Engineer: The target is a nucleotidyltransferase domain-containing protein from a Candidatus Pacearchaeota archaeon.

Target sequence: MSKKIPNIEKILDFKEFLDDIVLVTGSYANNKQTSKSDIDLVIITKEDPFKKQKLIDNLTSLFLPKFHPIVISYKDFIEMLLDTKENYGKEIFKNRLLFRNSRRYYELIKEAVKNGFRG

Starting nanobody, numbered sequentially: QVQLVESGGGLVQAGGSLRLSCAASGFKSKYYYLYWYRQAPGKEREWVAAIITFTGSTEYADSVKGRFTISRDNAKNTVYLQMNSLKPEDTAVYYCYVQDFREYWGQGTQVTVSA

This is the structural model for those sequences.
């Protein structure tokens, strides 16, 4: 709420993402964006990530600043947190700005912790 | 620097098979979406198949289900498209496309299916 991300409300108003976790990572999430920065958008869903990826790509394709959206399933996000190697699930954990369903996000973190994730 | 290199295209008779490869390098992690698209002359580029390389989850366009199989070899950082029961309408330039907060396209490889 305190931070405005250009065009984020158009994504939040799109009913197909109502039940999904919506967050931003990268420079917009840690206040280091410039006028040339792209927006790294993440949608975490319990539904089909391939279908959702196509939807968000189409929705954001003409936005300025440019969005780089990635859709991740709940299962894959937890698996990325539990992996021993660097990956962008761990980068999301370290640097995110949540816009929708933050309770579900922290439930996923709690599940990962239960299975060995230490942060 | 991320690089994508397709190979394996060629000329084949209808009913035949080809295996396309997309060799990917320069990615930070094993998690990315890799898609196969194709573009026939005079037509728009269309999606064919996709894989999430971390988990191996796959999806196919209805027009290729049961005939095409996408797979991966993470040791070689390579994704394959096995194309069986090829039809003349499968003739196109096939592109691999990777999505990892950035978008990357390969150069394309020609597949031609003769009657």
């Amino acid at each position: 709420m305190s931070k405005k991300i250009p065009n984020i409300e158009k994504i939040l108003d799109f009913k197909e993402f109502l039940d999904d976790i919506v967050l931003v990572t990268g420079s917009y999430a840690n206040n280091k964006q410039t006028s040339k920065s792209d927006i790294d958008l993440v949608i975490i869903t319990k539904e089909d990530p391939f279908k959702k990826q196509k939807l968000i790509d189409n929705l954001t394709s003409l936005f300025l600043p440019k969005f780089h959206p990635i859709v991740i399933s709940y299962k894959d996000f937890i698996e990325m947190l539990l992996d021993t190697k660097e990956n962008y699930g761990k980068e999301i954990f370290k640097n995110r700005l949540l816009f929708r369903n933050s309770r579900r996000y922290y439930e996923l973190i709690k599940e990962a912790v239960k299975n060995g994730f230490r942060g | 620097q991320v690089q994508l290199v397709e190979s394996g295209g060629g000329l084949v008779q209808a009913g035949g098979s080809l295996r396309l490869s997309c060799a990917a390098s320069g990615f930070k992690s094993k998690y990315y979406y890799l898609y196969w698209y194709r573009q026939a002359p005079g037509k728009e580029r269309e999606w064919v198949a996709a894989i999430i390389t971390f988990t191996g989850s796959t999806e196919y366009a209805d027009s290729v289900k049961g005939r095409f199989t996408i797979s991966r070899d993470n040791a070689k950082n390579t994704v394959y498209l096995q194309m069986n029961s090829l039809k003349p309408e499968d003739t196109a330039v096939y592109y691999c496309y990777v999505q990892d907060f950035r978008e990357y396209w390969g150069q394309g490889t020609q597949v031609t299916v003769s009657a």

Analyst: Every structure here, and every gain, loss or tie in binding, is a computational estimate rather than a measurement.

Engineer: What happens to binding when the binder's Tyr33, in CDR1, goes to Val?

Analyst: It likely stays put, so the starting design remains the current lead. Tyr33 rests against the target's Phe50 and hydrogen-bonds to its Val71 backbone. Valine trades both for contact with target Gln53. The binder shifts and gains hydrogen bonds to target His68, which may compensate.

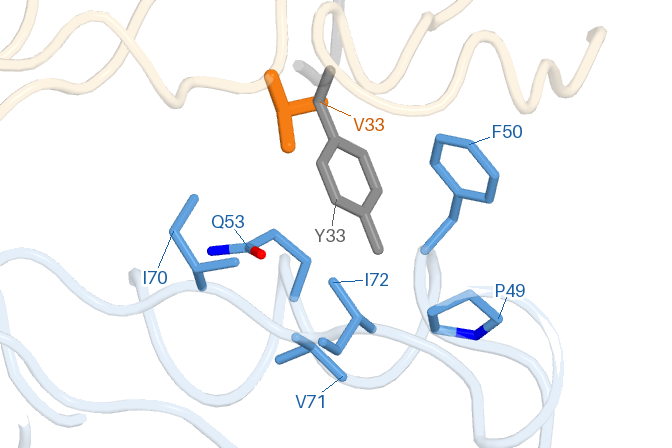
Tyr33 to Val near target Phe50, Gln53 and Val71, with the old side chain gray, the new one orange and target residues blue. Throughout, dashed lines are the polar contacts of just the one model drawn; the text counts only contacts that most of the models share.

Engineer: Is the Tyr33 to Ile variant predicted to bind more strongly?

Analyst: No, it appears to bind more weakly, and no reliable pose emerges. Isoleucine's side chain cannot supply tyrosine's hydrogen bond, but neither can valine's, so the contacts don't explain the difference.

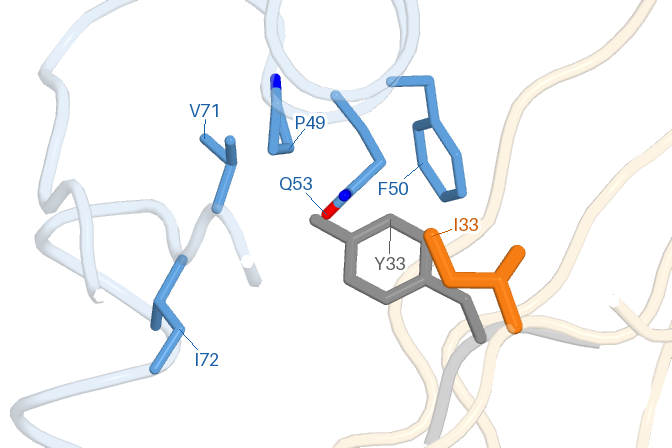
Tyr33 to Ile beside target Phe50 and Val71.

Engineer: Do Ser29 to Val and Tyr31 to Ser in CDR1, with Ala50 to Trp in CDR2, undermine what the current lead does well?

Analyst: Yes, predicted binding falls sharply, and the pose becomes uncertain. In the current lead, Ser29 touches target Asn87, while Tyr31 lies against target Ile72, Met80 and Tyr88 and hydrogen-bonds to Asp76. Serine could leave that surface uncovered, and tryptophan could crowd target Phe50, which Ala50 already touches. The effects can't be separated.

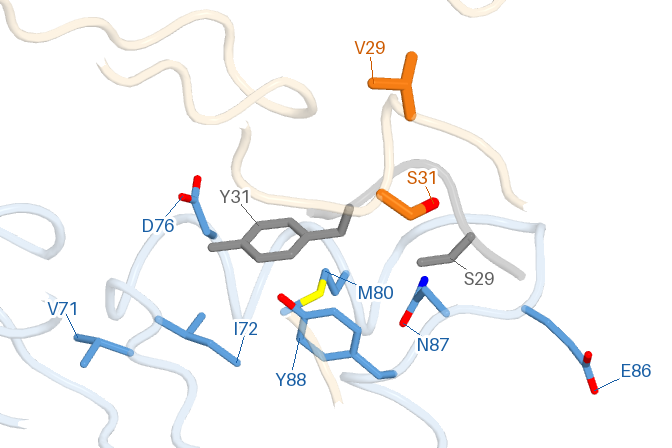
Tyr31 to Ser and Ser29 to Val, laid onto the earlier pose, near target Asp76, Met80, Asn87 and Tyr88.

Engineer: With Glu103 to Arg in CDR3, is binding tightened or loosened?

Analyst: Greatly loosened, by the look of the prediction, with no dependable pose. Glu103 forms a salt bridge with the target's Lys66, so reversing its charge probably turns attraction into repulsion.

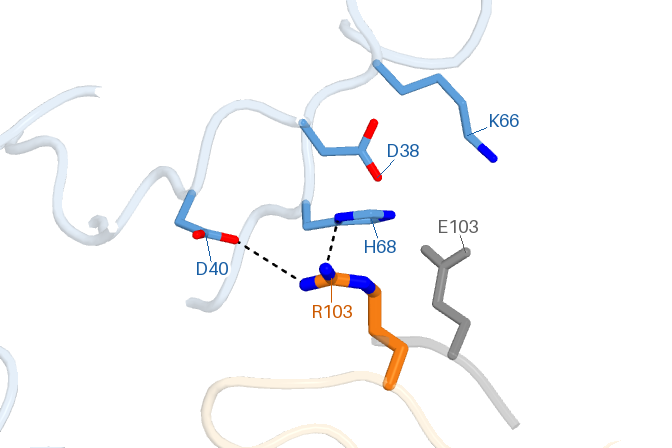
Glu103 to Arg near target Asp40, Lys66 and His68.

Engineer: Tell me whether Glu59 to Trp, in CDR2, leaves binding better or worse.

Analyst: Far worse, as modelled, and the binder can't be placed with confidence. Glu59 touches target Phe50 but sits near the like-charged target Asp48. Tryptophan removes that repulsion, yet may be too bulky for this spot.

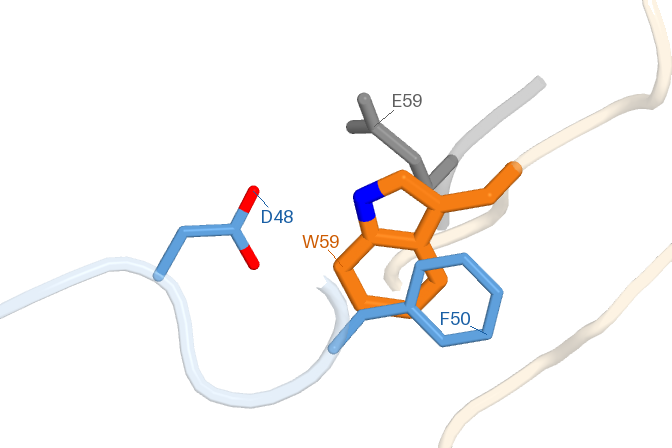
Glu59 to Trp beside target Asp48 and Phe50.

Engineer: What is the expected binding outcome of Tyr33 to Gln?

Analyst: Probably much diminished binding, again without a trustworthy pose. Glutamine can hydrogen-bond, but this flexible, polar side chain may be a poor substitute for a ring against target Phe50.

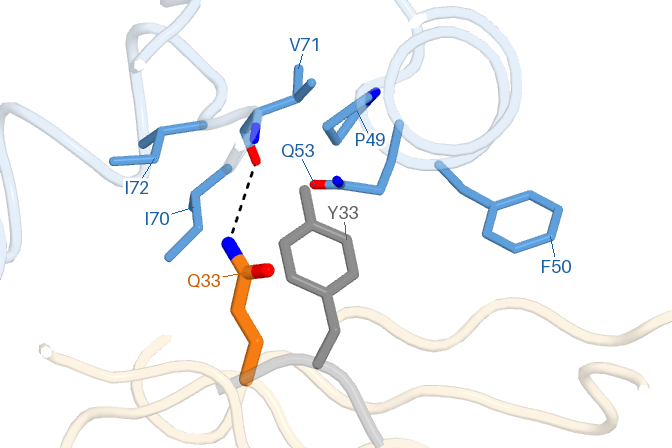
Tyr33 to Gln near target Phe50, Gln53 and Val71.

Engineer: What happens to binding in the Ser29 to Phe variant?

Analyst: It likely goes up substantially, making this candidate the current lead. Serine touches only target Asn87, whereas phenylalanine spreads across Glu86, Asn87, Tyr88 and Glu91. The ring plausibly buries surface that serine leaves exposed. Elsewhere, binder Glu59 gains a salt bridge with target Lys54, although binder Tyr31 loses its hydrogen bond to target Asp76.

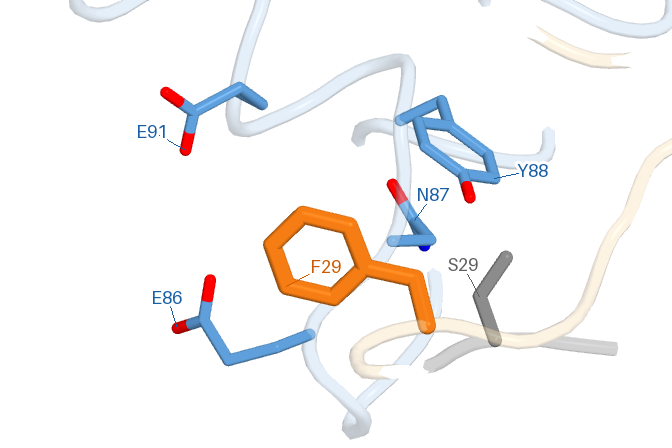
Ser29 to Phe beside target Glu86, Asn87, Tyr88 and Glu91.

Engineer: Is a candidate with Phe29 to Tyr, plus Ile52 to His and Thr55 to Arg in CDR2, predicted to bind more strongly?

Analyst: No, it appears to bind far more weakly. Tyr29 lacks phenylalanine's contacts with target Tyr88 and Glu91. His52 leaves target Pro49 and Phe50 to hydrogen-bond with Asp76. Arg55 forms salt bridges with target Asp76 and Glu79 but approaches the positive Lys75. The pose shifts, and the new polar contacts seem not to repay the lost packing.

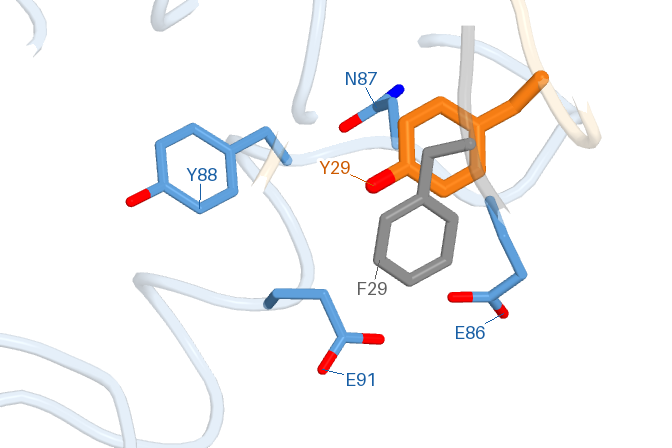
Phe29 to Tyr near target Glu86, Asn87, Tyr88 and Glu91.

Engineer: Does Lys28 to Asn, in CDR1, undermine the current lead?

Analyst: Yes, heavily, according to the prediction. Lys28 has no stable target contact, and asparagine only grazes target Lys85 and Glu86. However, neighboring Phe29 loses target Asn87, Tyr88 and Glu91, suggesting that position 28 helps hold the loop in place.

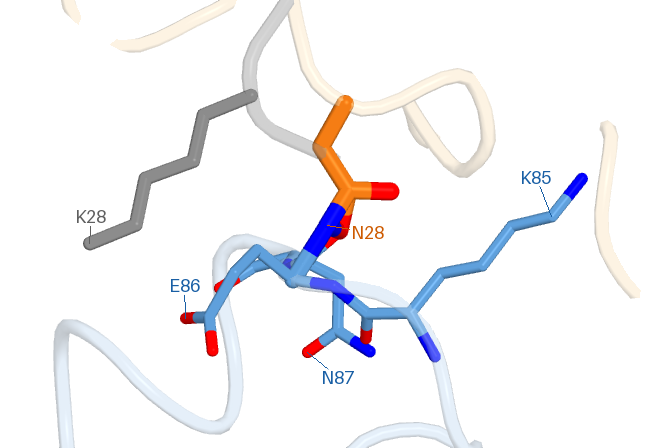
Lys28 to Asn, with the old binder laid onto the new pose, near target Lys85, Glu86 and Asn87.

Engineer: With Lys30 to Ile in CDR1, Ile52 to Phe and Glu59 to Ile, is binding tightened or loosened?

Analyst: Much loosened in the prediction, which yields no convincing pose. Lys30 only brushes target Tyr88, but Ile52 sits against target Pro49 and Phe50, where a ring may not fit. Ile59 also cannot keep the salt bridge to target Lys54. Any of the three could contribute.

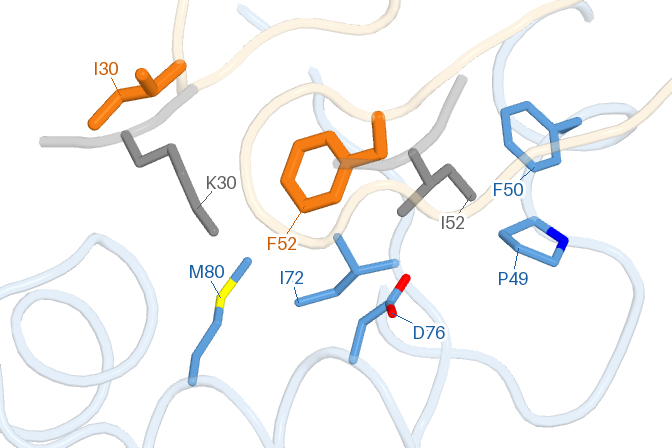
Ile52 to Phe and Lys30 to Ile near target Pro49, Phe50 and Met80.

Engineer: Tell me whether Thr55 to Ser leaves binding better or worse.

Analyst: Better, as computed, and it joins Phe29 in the current lead. Threonine hardly reaches target Asp76 and Glu79, whereas serine hydrogen-bonds to Asp76. Dropping the methyl group may let the hydroxyl turn toward the carboxylate. Binder Tyr31 also regains its bond to Asp76, though binder Asp100 loses target Tyr88.

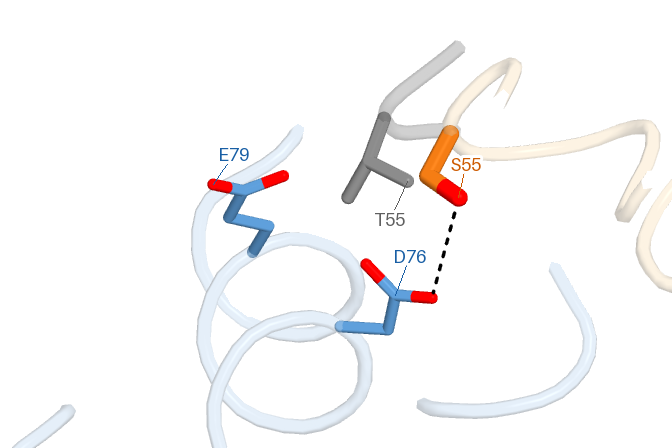
Thr55 to Ser beside target Asp76 and Glu79.

Engineer: What is the expected binding outcome of Gln99 to Lys, in CDR3?

Analyst: Probably unchanged binding, so Gln99 stays. Glutamine rests against target Asp57. Lysine makes a salt bridge there, touches target Gln53 and hydrogen-bonds to the Pro69 backbone. But binder Tyr31 and Ser55 both lose their bonds to target Asp76, which may cancel the gain.

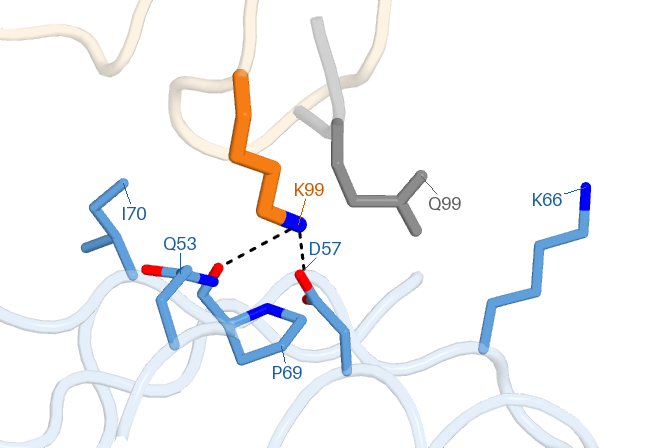
Gln99 to Lys near target Gln53, Asp57 and Pro69.

Engineer: What happens to binding with Tyr31 to Phe, Tyr33 to Phe and Gln99 to Tyr together?

Analyst: It likely drops steeply. Position 31 loses steady contact with the target, including the Asp76 hydrogen bond. Phe33 still touches target Phe50 and Gln53 but lacks tyrosine's bonds to the Pro49 and Val71 backbones. Tyr99 leaves target Asp57 for His68, Pro69 and Ile70, and the pose moves. The missing hydroxyls may matter, but so may the new bulk at 99.

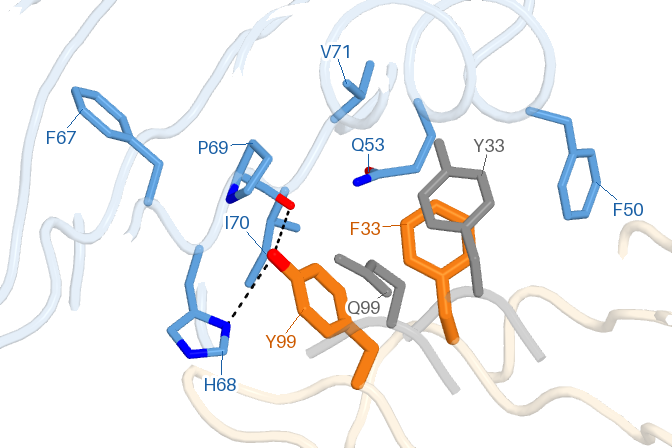
Tyr33 to Phe and Gln99 to Tyr near target Phe50, Gln53, His68 and Pro69.

Engineer: Is a candidate with Tyr33 to Asn, Tyr35 to Asn in CDR1 and Phe101 to Met in CDR3 predicted to bind more strongly?

Analyst: No, it appears far weaker. Asn33 keeps only target Phe50, losing the backbone hydrogen bonds. Position 35 gives up its faint contact with target Gln53 and Asp57, and position 101 no longer rests on target His68. Removing three rings at once probably costs too much packing.

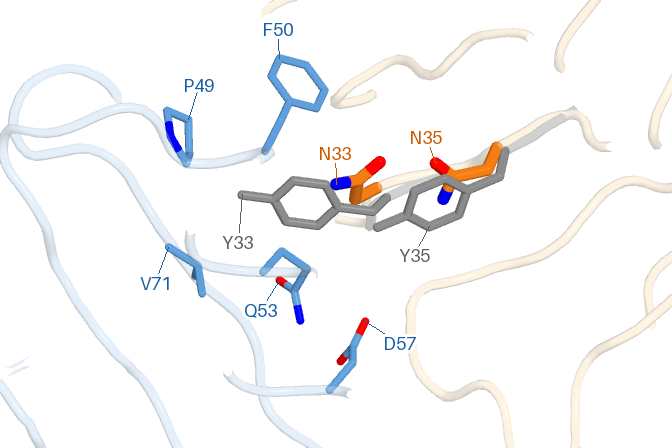
Tyr33 to Asn and Tyr35 to Asn near target Phe50, Gln53, Asp57 and Val71.

Engineer: Does Asp100 to Thr, in CDR3, undermine the current lead?

Analyst: Yes, it is predicted to weaken binding. Asp100 hydrogen-bonds through its backbone to target His68, while threonine makes no lasting contact. The pose shifts, taking binder Tyr31 away from target Ile70, Ile72 and Asp76. Since the lost bond at 100 uses the backbone, the side chain may act through loop shape.

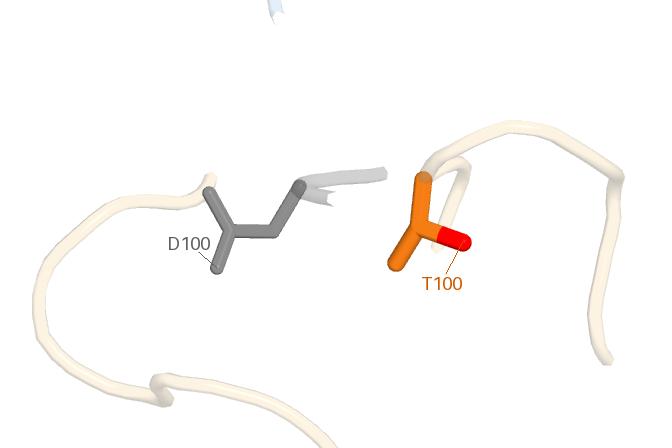
Asp100 to Thr, with no target residue close enough to be drawn.

Engineer: With Lys30 to Leu and Tyr32 to Ile in CDR1, plus Ser57 to Ala in CDR2, is binding tightened or loosened?

Analyst: Tightened, by the look of the prediction, so all three are kept. Neither Lys30 nor Tyr32 holds a steady target contact. Now Ile32 nestles against target Met80 and Tyr88, and Leu30 skims Tyr88. Ala57 touches target Phe50, as serine does. Binder Asp100 regains its hydrogen bond to target Tyr88, while binder Tyr31 loses target Ile70, Ile72 and Asp76. Added hydrophobic packing is a plausible cause, though no mutation is isolated.

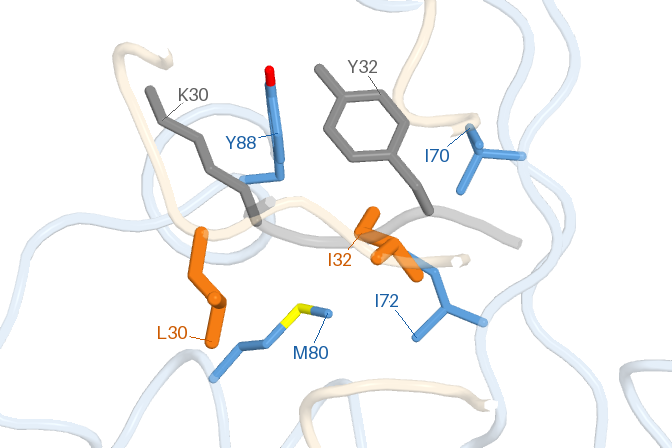
Tyr32 to Ile and Lys30 to Leu near target Met80 and Tyr88.

Engineer: Which design is best overall?

Analyst: That last candidate, carrying Phe29, Leu30, Ile32, Ser55 and Ala57. It has a confidently modelled interface and is predicted to bind far better than the start.

Final sequence: QVQLVESGGGLVQAGGSLRLSCAASGFKFLYIYLYWYRQAPGKEREWVAAIITFSGATEYADSVKGRFTISRDNAKNTVYLQMNSLKPEDTAVYYCYVQDFREYWGQGTQVTVSA

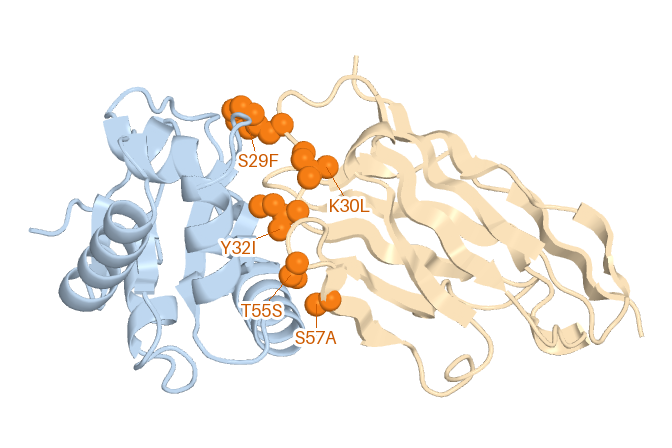
The whole final complex, target pale blue and binder pale orange, with side chains that differ from the start as orange spheres.

Engineer: What does this target want from a binder?

Analyst: The predictions favor nonpolar cover around the target's Tyr88. Phenylalanine at binder position 29 gives the clearest gain, with Ile32 reaching target Met80 and Tyr88, and Phe54 meeting Met80 and Asn87. Binder Phe101 covers the target's Val42, His68 and Ile70. Around target Phe50, they favor Tyr33, though valine is tolerated, alongside Ala50, Ile52 and Ala57.

Among polar contacts, they favor a small hydroxyl at binder position 55 for target Asp76, glutamine or lysine at 99 for target Asp57, and glutamates at 59 and 103 for target Lys54 and Lys66. Binder Lys28 and Asp100 seem worth keeping, perhaps for loop shape.

They disfavor arginine at 103, tryptophan at 59, and isoleucine or glutamine at 33, and they suggest caution about trading established packing for new salt bridges.